The target was a primase-helicase zinc-binding domain-containing protein from Gammaproteobacteria.

Target sequence: MKMNVTETVKQASGHWPNILPALGVKVIKNRHQSCPVCGGSDRFRFDDKEGRGTWFCNQCGAGDGLKLVEKVFGV

Starting minibinder sequence: DSELRRQALAIMINEAPKALSKSREELAKKYPGAKGEKIIMKMKLDKNGNPVFESMPESEAKKRGFRPTSEREMRPIFRQLLRRMAQ

Co-folded model of the target and the binder:
Amino acid sequence: MKMNVTETVKQASGHWPNILPALGVKVIKNRHQSCPVCGGSDRFRFDDKEGRGTWFCNQCGAGDGLKLVEKVFGV
Amino acid sequence: DSELRRQALAIMINEAPKALSKSREELAKKYPGAKGEKIIMKMKLDKNGNPVFESMPESEAKKRGFRPTSEREMRPIFRQLLRRMAQ
Repeated sequence: MKMNVTETVKQASGHWPNILPALGVKVIKNRHQSCPVCGGSDRFRFDDKEGRGTWFCNQCGAGDGLKLVEKVFGV
Repeated sequence: DSELRRQALAIMINEAPKALSKSREELAKKYPGAKGEKIIMKMKLDKNGNPVFESMPESEAKKRGFRPTSEREMRPIFRQLLRRMAQ
């Protein structure tokens, strides 16, 4: 069923600013904010490059929108 | 274990934009004066364990004390979905 996860990420492209708040993950595009993963102040930025939901935290690393949801929910 | 968790996340991710689009369409009909307002959504599991969203315009939510799903509220929903999928 790995194809279901891949297809989900493909269909989520361009929708991450809507998806993440709907799942309770608060992000503000292109602003430094508290990290939704570790809670660290001013460590996190959500830039959503190419609609992929990309982000960076200097403690938690970086990834796309799926990786963010995975880290928030402990996957 | 980790594959089941990834599948649960995929279900949640896939259902959220569908529910948002459906809610915007339905709420624009039900509350025409609230067209274009921010939609407040709360996720829960139905009797069969499927994710469903309850929604209303922000102005209506304020009147009723209806709050969006927080990250803390989402965690037990995620755990419950995992339990049902493991059966």

All structures, and all judgments of whether a mutation helped, hurt or preserved binding, were computed rather than measured.

## Candidate 1: Ile13→Tyr

For the Ile13→Tyr variant, the predicted strength of binding shrank sharply. Ile13, in the binder's first helix, had nestled against target Thr8, Trp16 and Ile19. With tyrosine there, the binder could not be placed reliably on the target. The large, hydroxyl-bearing ring probably did not fit this mostly nonpolar site, and isoleucine was kept.

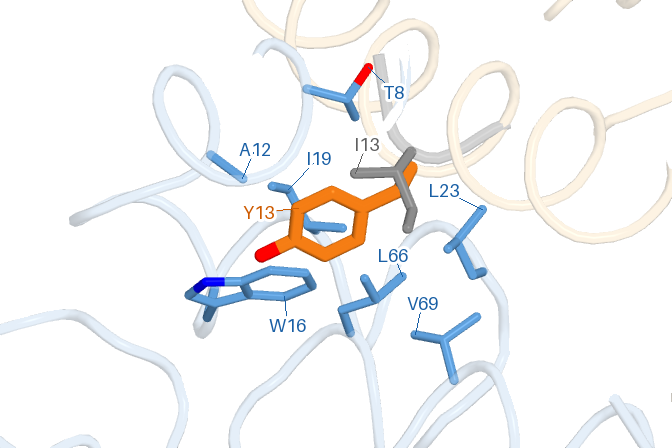
Ile13→Tyr is overlaid on the parent's pose near target Thr8, Trp16 and Ile19, with the old side chain gray, the new one orange and target residues blue. These views use one predicted model apiece and draw its polar contacts as dashes; some don't hold up in repeat predictions, and the text doesn't count them.

## Candidate 2: Glu3→Gln

After Glu3→Gln, the binder was predicted to bind as before. Neither side chain made lasting contact with the target from this spot near the start of the first helix, which may explain why removing the negative charge mattered little. The parent sequence was unchanged.

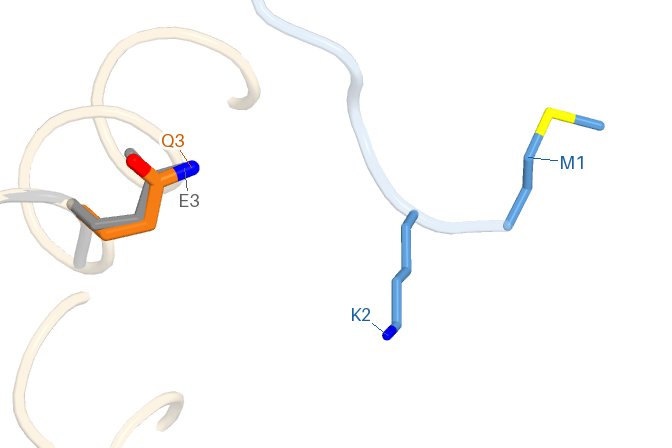
Glu3→Gln is shown with target Met1 and Lys2.

## Candidate 3: Pro17→Arg

Modeling suggested that, upon Pro17→Arg, the binder gained a great deal of affinity for the target. Pro17, in the first helix, had touched only target Ile19. Arginine kept that contact, lay against target Gln11 and His15, and hydrogen-bonded to Gln11. Elsewhere, binder Ala10 met target Met3 and binder Leu20 met target Ile19.

Proline lacks the backbone NH that a helix uses for hydrogen bonding, so the benefit could have come from a more regular helix, a longer reach, or both. This candidate became the parent sequence.

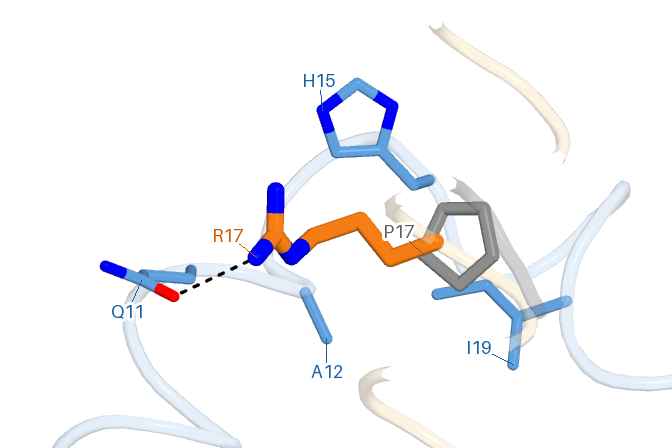
Pro17→Arg is shown with target Gln11, His15 and Ile19.

## Candidate 4: Arg17→Leu

Introduced into this binder, Arg17→Leu was a neutral change for predicted binding. Leucine gave up the hydrogen bond but still touched target Gln11, His15 and Ile19, and also reached Ala12. Target Ile19 lost contact with binder Leu20 and gained it with binder Ala16. Arginine's charge and hydrogen bond thus seemed replaceable, although the parent sequence kept Arg17.

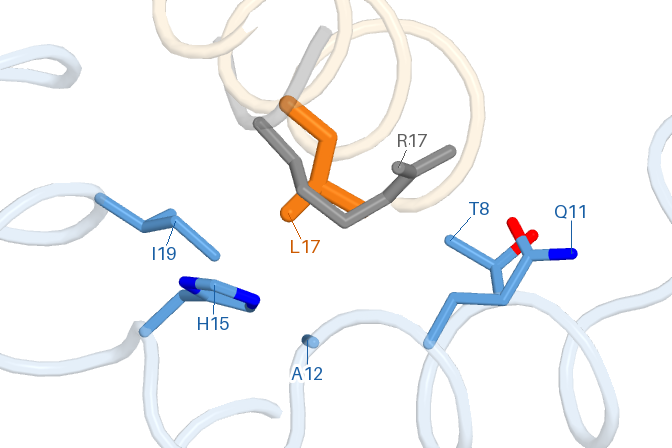
Arg17→Leu is shown with target Gln11, Ala12, His15 and Ile19.

## Candidate 5: Arg6→Gln

For the Arg6→Gln variant, the computed strength of binding persisted. Arg6, in the first helix, had formed a salt bridge with target Glu70, and glutamine hydrogen-bonded to the same residue. A neutral donor apparently served this carboxylate about as well as a charged one. The mutation was not carried forward.

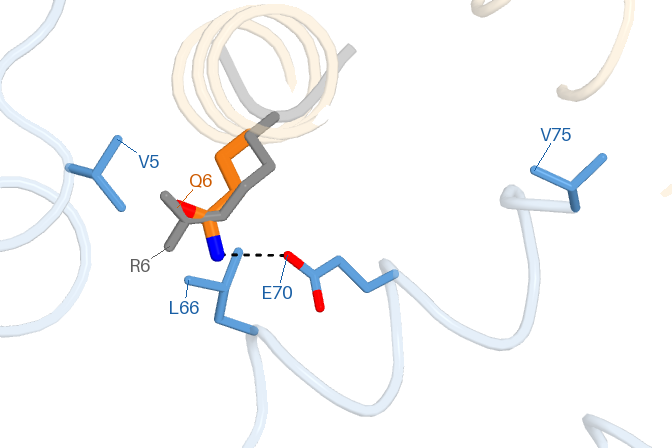
Arg6→Gln is shown with target Val5, Leu66, Glu70 and Val75.

## Candidate 6: Phe78→Val

After Phe78→Val, the binder was expected to hold the target about as tightly. In the third helix, Phe78 had rested on target Phe73, whereas valine touched both Phe73 and Val75. Binder Leu82 also reached target Val75, while binder Leu9 and Ala10 parted from target Phe73 and Met3, respectively. These shifts may have balanced, suggesting that an aromatic ring was optional here. Phe78 stayed.

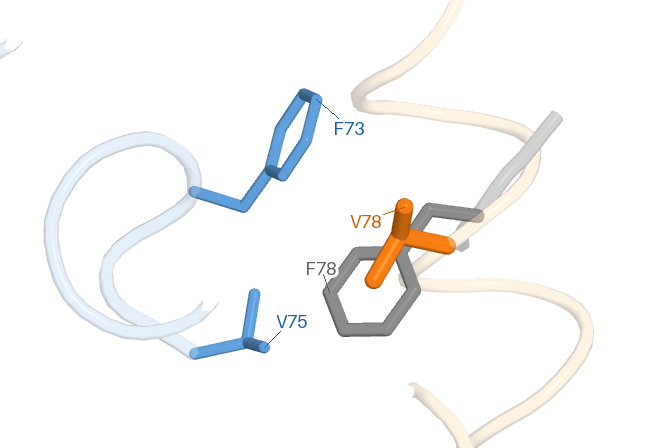
Phe78→Val is shown with target Phe73 and Val75.

## Candidate 7: Met74→Leu

Modeling suggested that, upon Met74→Leu, the binder lost affinity for the target. Both side chains reached from the third helix to target Leu23 and Phe73, and the latter traded a contact with binder Arg75 for one with binder Met12. These contacts did not explain the loss, though branched leucine may have fitted less comfortably than flexible methionine. The mutation was discarded.

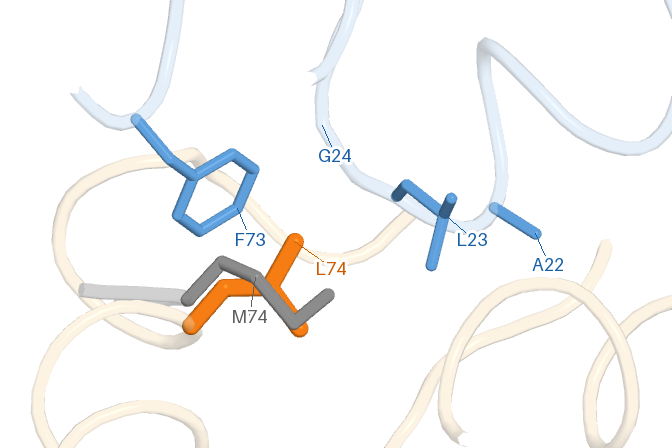
Met74→Leu is shown with target Leu23 and Phe73.

## Candidate 8: Arg17→His

Arg17→His was a neutral change for computed binding, and arginine remained. Histidine lay against the same target residues, Gln11, His15 and Ile19, without the hydrogen bond. Since arginine, leucine and histidine fared alike, their advantage probably lay in what they shared: a backbone better suited to a helix than proline's, and enough length to reach target Gln11 and His15.

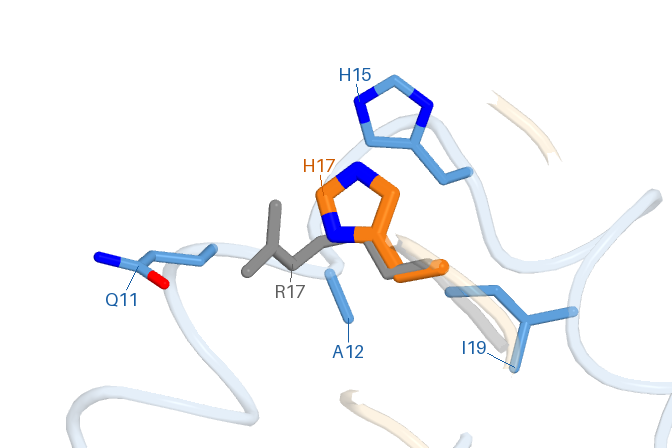
Arg17→His is shown with target Gln11, His15 and Ile19.

## Candidate 9: Arg75→Glu

For the Arg75→Glu variant, the modeled strength of binding held steady. Arg75, in the third helix, had hydrogen-bonded to the backbone of target Val72 and leaned on target Phe73. Glutamate made no consistent contact, and binder Met12 shifted from target Leu23 to Phe73. Tolerance of a charge reversal implied that arginine's contacts contributed little overall. The parent sequence stood.

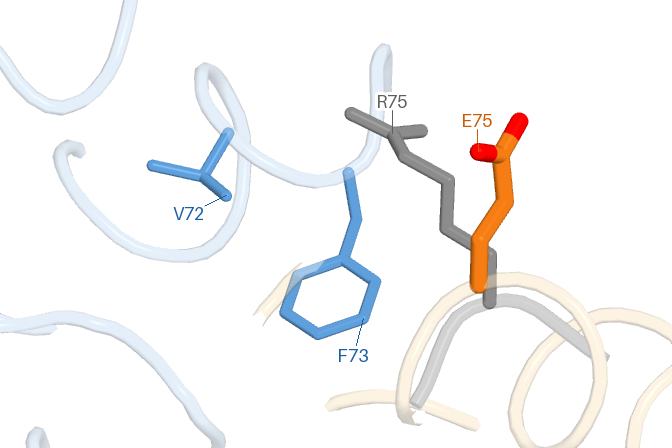
Arg75→Glu is shown with target Val72 and Phe73.

## Candidate 10: Ile13→Val

After Ile13→Val, the binder was predicted to bind much as its parent did. Valine preserved the contacts with target Thr8, Trp16 and Ile19, and binder Arg6 picked up target Val5. Taken with the tyrosine result, this suggested that the site accepted a slightly smaller aliphatic side chain far more readily than a bulky aromatic one. Ile13 was retained.

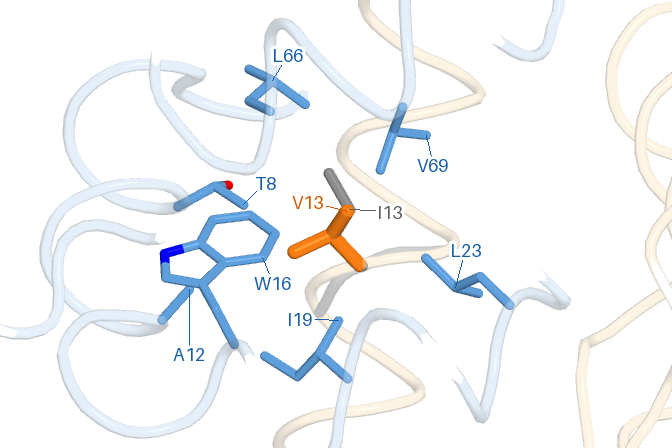
Ile13→Val is shown with target Thr8, Trp16 and Ile19.

## Candidate 11: Glu71→Leu

Modeling indicated that, upon Glu71→Leu, the binder gained affinity. Glu71, in the third helix, had sat against target Val72. Leucine covered both Val72 and Phe73, and binder Met12 also came into contact with that target phenylalanine. A hydrophobic side chain plausibly suited this greasy surface better than a carboxylate, which is costly to shield from water. This candidate became the parent sequence.

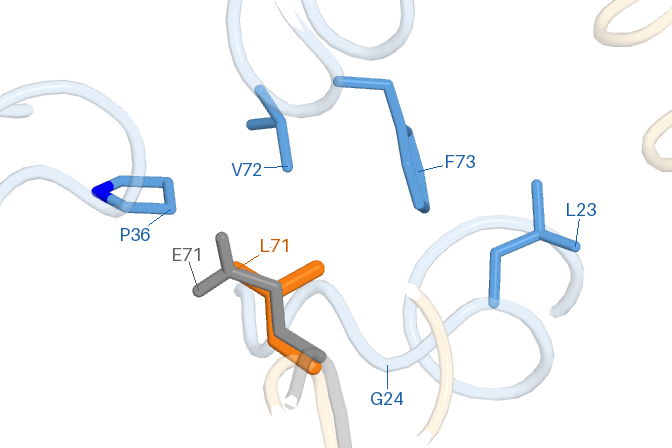
Glu71→Leu is shown with target Val72 and Phe73.

## Candidate 12: Ala10→Pro

Introduced into the first helix, Ala10→Pro was a setback for predicted binding. Proline touched target Met3 and Thr8 just as alanine had, but its neighbors changed. Binder Arg6 lost its salt bridge to target Glu70 while gaining contact with target Val75, and binder Gln7 lost both its packing against target Met3 and its hydrogen bond to that residue's backbone. Proline may have distorted the helix. Ala10 was kept.

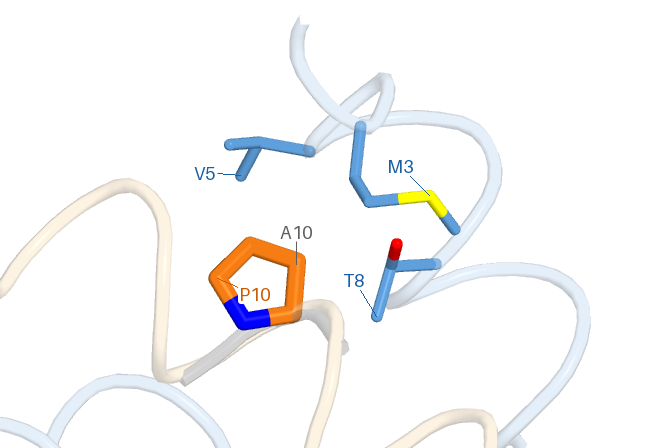
Ala10→Pro is shown with target Met3, Val5 and Thr8.

## Candidate 13: Lys42→Arg

For the Lys42→Arg variant, the predicted strength of binding grew. Position 42 lay in the binder's first strand, where neither lysine nor arginine kept steady contact with the target. The mutation preserved the positive charge, and the contacts offered no explanation for the gain. Arg42 joined the parent sequence.

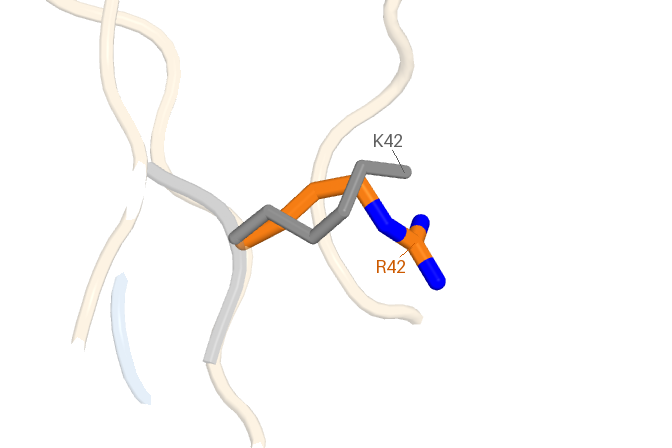
Lys42→Arg is shown with no target residue near enough to be drawn.

## Candidate 14: Met74→Arg

After Met74→Arg, the binder was expected to bind far more loosely. Arginine kept methionine's contact with target Phe73 but left Leu23, instead touching target Gly24 and hydrogen-bonding to its backbone. Binder Leu71 came away from target Val72 and Phe73, and binder Gln7 lost its hydrogen bond to target Met3. New contacts from binder Ala10 to target Val5 and binder Phe53 to target Ala22 evidently did not compensate. The long, charged side chain probably disrupted a hydrophobic cluster, and Met74 stayed.

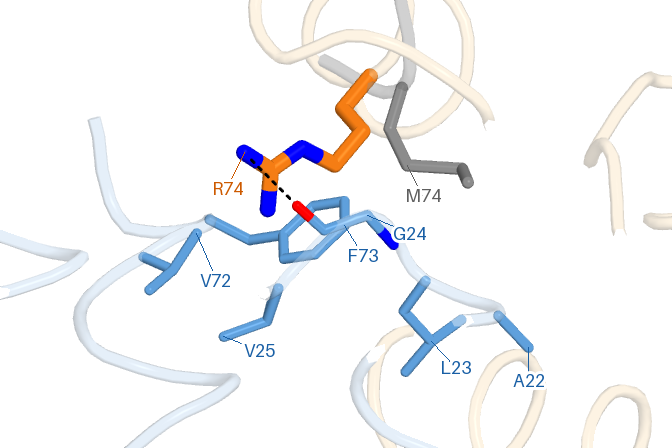
Met74→Arg is shown with target Leu23, Gly24, Val72 and Phe73.

## Candidate 15: Met74→Phe

Modeling suggested that, upon Met74→Phe, the binder suffered a large loss of affinity. Phenylalanine retained target Leu23 and Phe73 and added Ala22 and Gly24, while binder Ala10 reached target Val5. However, binder Met41 left target Ala22, and binder Gln7 again lost its hydrogen bond.

Touching more of the target did not ensure a better fit. With leucine, arginine and phenylalanine all disfavored, the site appeared to prefer a slender, flexible, nonpolar side chain. Methionine remained in the parent sequence.

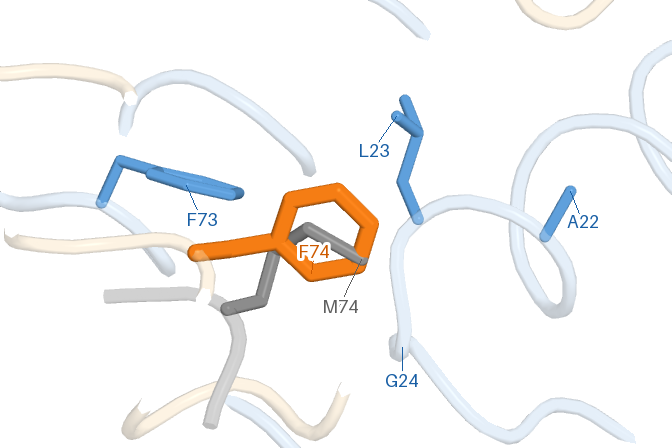
Met74→Phe is shown with target Ala22, Leu23, Gly24 and Phe73.

## Candidate 16: Ile11→Val

Introduced into this binder, Ile11→Val made little difference to modeled binding. Either side chain touched target Met3 from the first helix, and binder Leu71 gained a contact with target Gly24. Isoleucine's extra carbon seemed unnecessary, but the mutation brought no clear advantage and was not adopted.

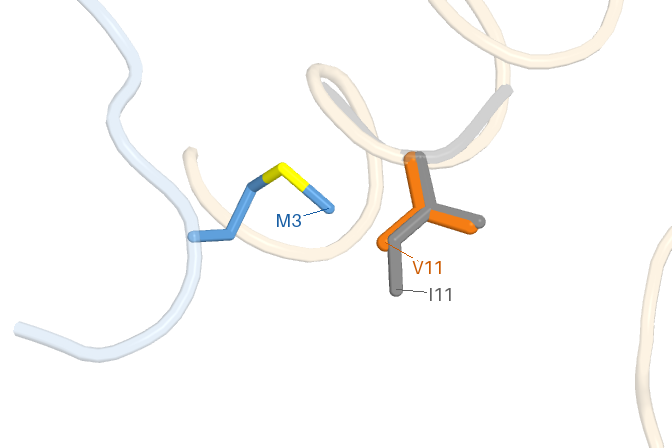
Ile11→Val is shown with target Met3.

## Candidate 17: Ala16→Ile

For the Ala16→Ile variant, the predicted strength of binding persisted. Ala16, in the first helix, had only grazed target Ile19, Ala22 and Leu23, and the larger isoleucine settled against them. Meanwhile, binder Gln7 lost its hydrogen bond to target Met3, and binder Met41 lost contact with target Ala22. Filling the gap may have cost as much as it offered, and alanine was kept.

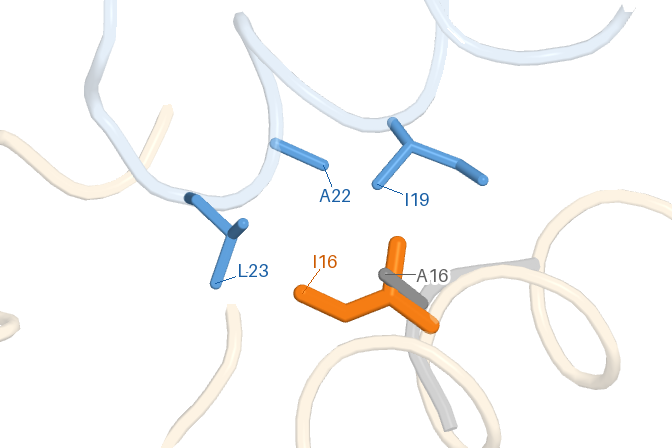
Ala16→Ile is shown with target Ile19, Ala22 and Leu23.

## The resulting design

The best design overall carried Pro17→Arg, Glu71→Leu and Lys42→Arg, and was predicted to bind far better than the starting minibinder, with a confidently modeled interface.

Final sequence: DSELRRQALAIMINEARKALSKSREELAKKYPGAKGEKIIMRMKLDKNGNPVFESMPESEAKKRGFRPTSLREMRPIFRQLLRRMAQ

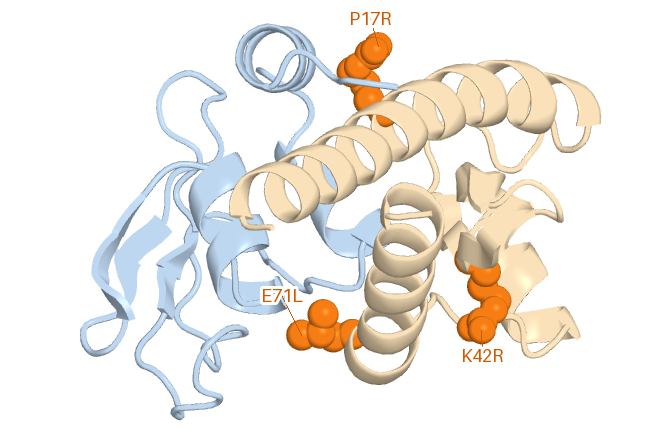
The final complex is shown with the target pale blue, the binder pale orange and the mutated side chains Arg17, Arg42 and Leu71 as orange spheres.

## What the predictions favored

The predictions favored a largely hydrophobic interface built on the binder's first and third helices. In the first, Leu9 and Met12 lay against target Phe73 and its surroundings, and position 13 called for isoleucine or valine against target Thr8, Trp16 and Ile19. Position 17 did well with arginine, leucine or histidine reaching target Gln11, His15 and Ile19. In the third helix, the preferences were leucine at 71 over target Val72 and Phe73, methionine at 74 against target Leu23 and Phe73, and either phenylalanine or valine at 78.

Polar contacts from binder positions 6, 17 and 75 could each be altered with little predicted effect, and arginine at 42 was favored for no evident reason. The predictions argued against proline at binder positions 10 and 17, tyrosine at 13, glutamate at 71, and branched, aromatic or charged replacements for Met74.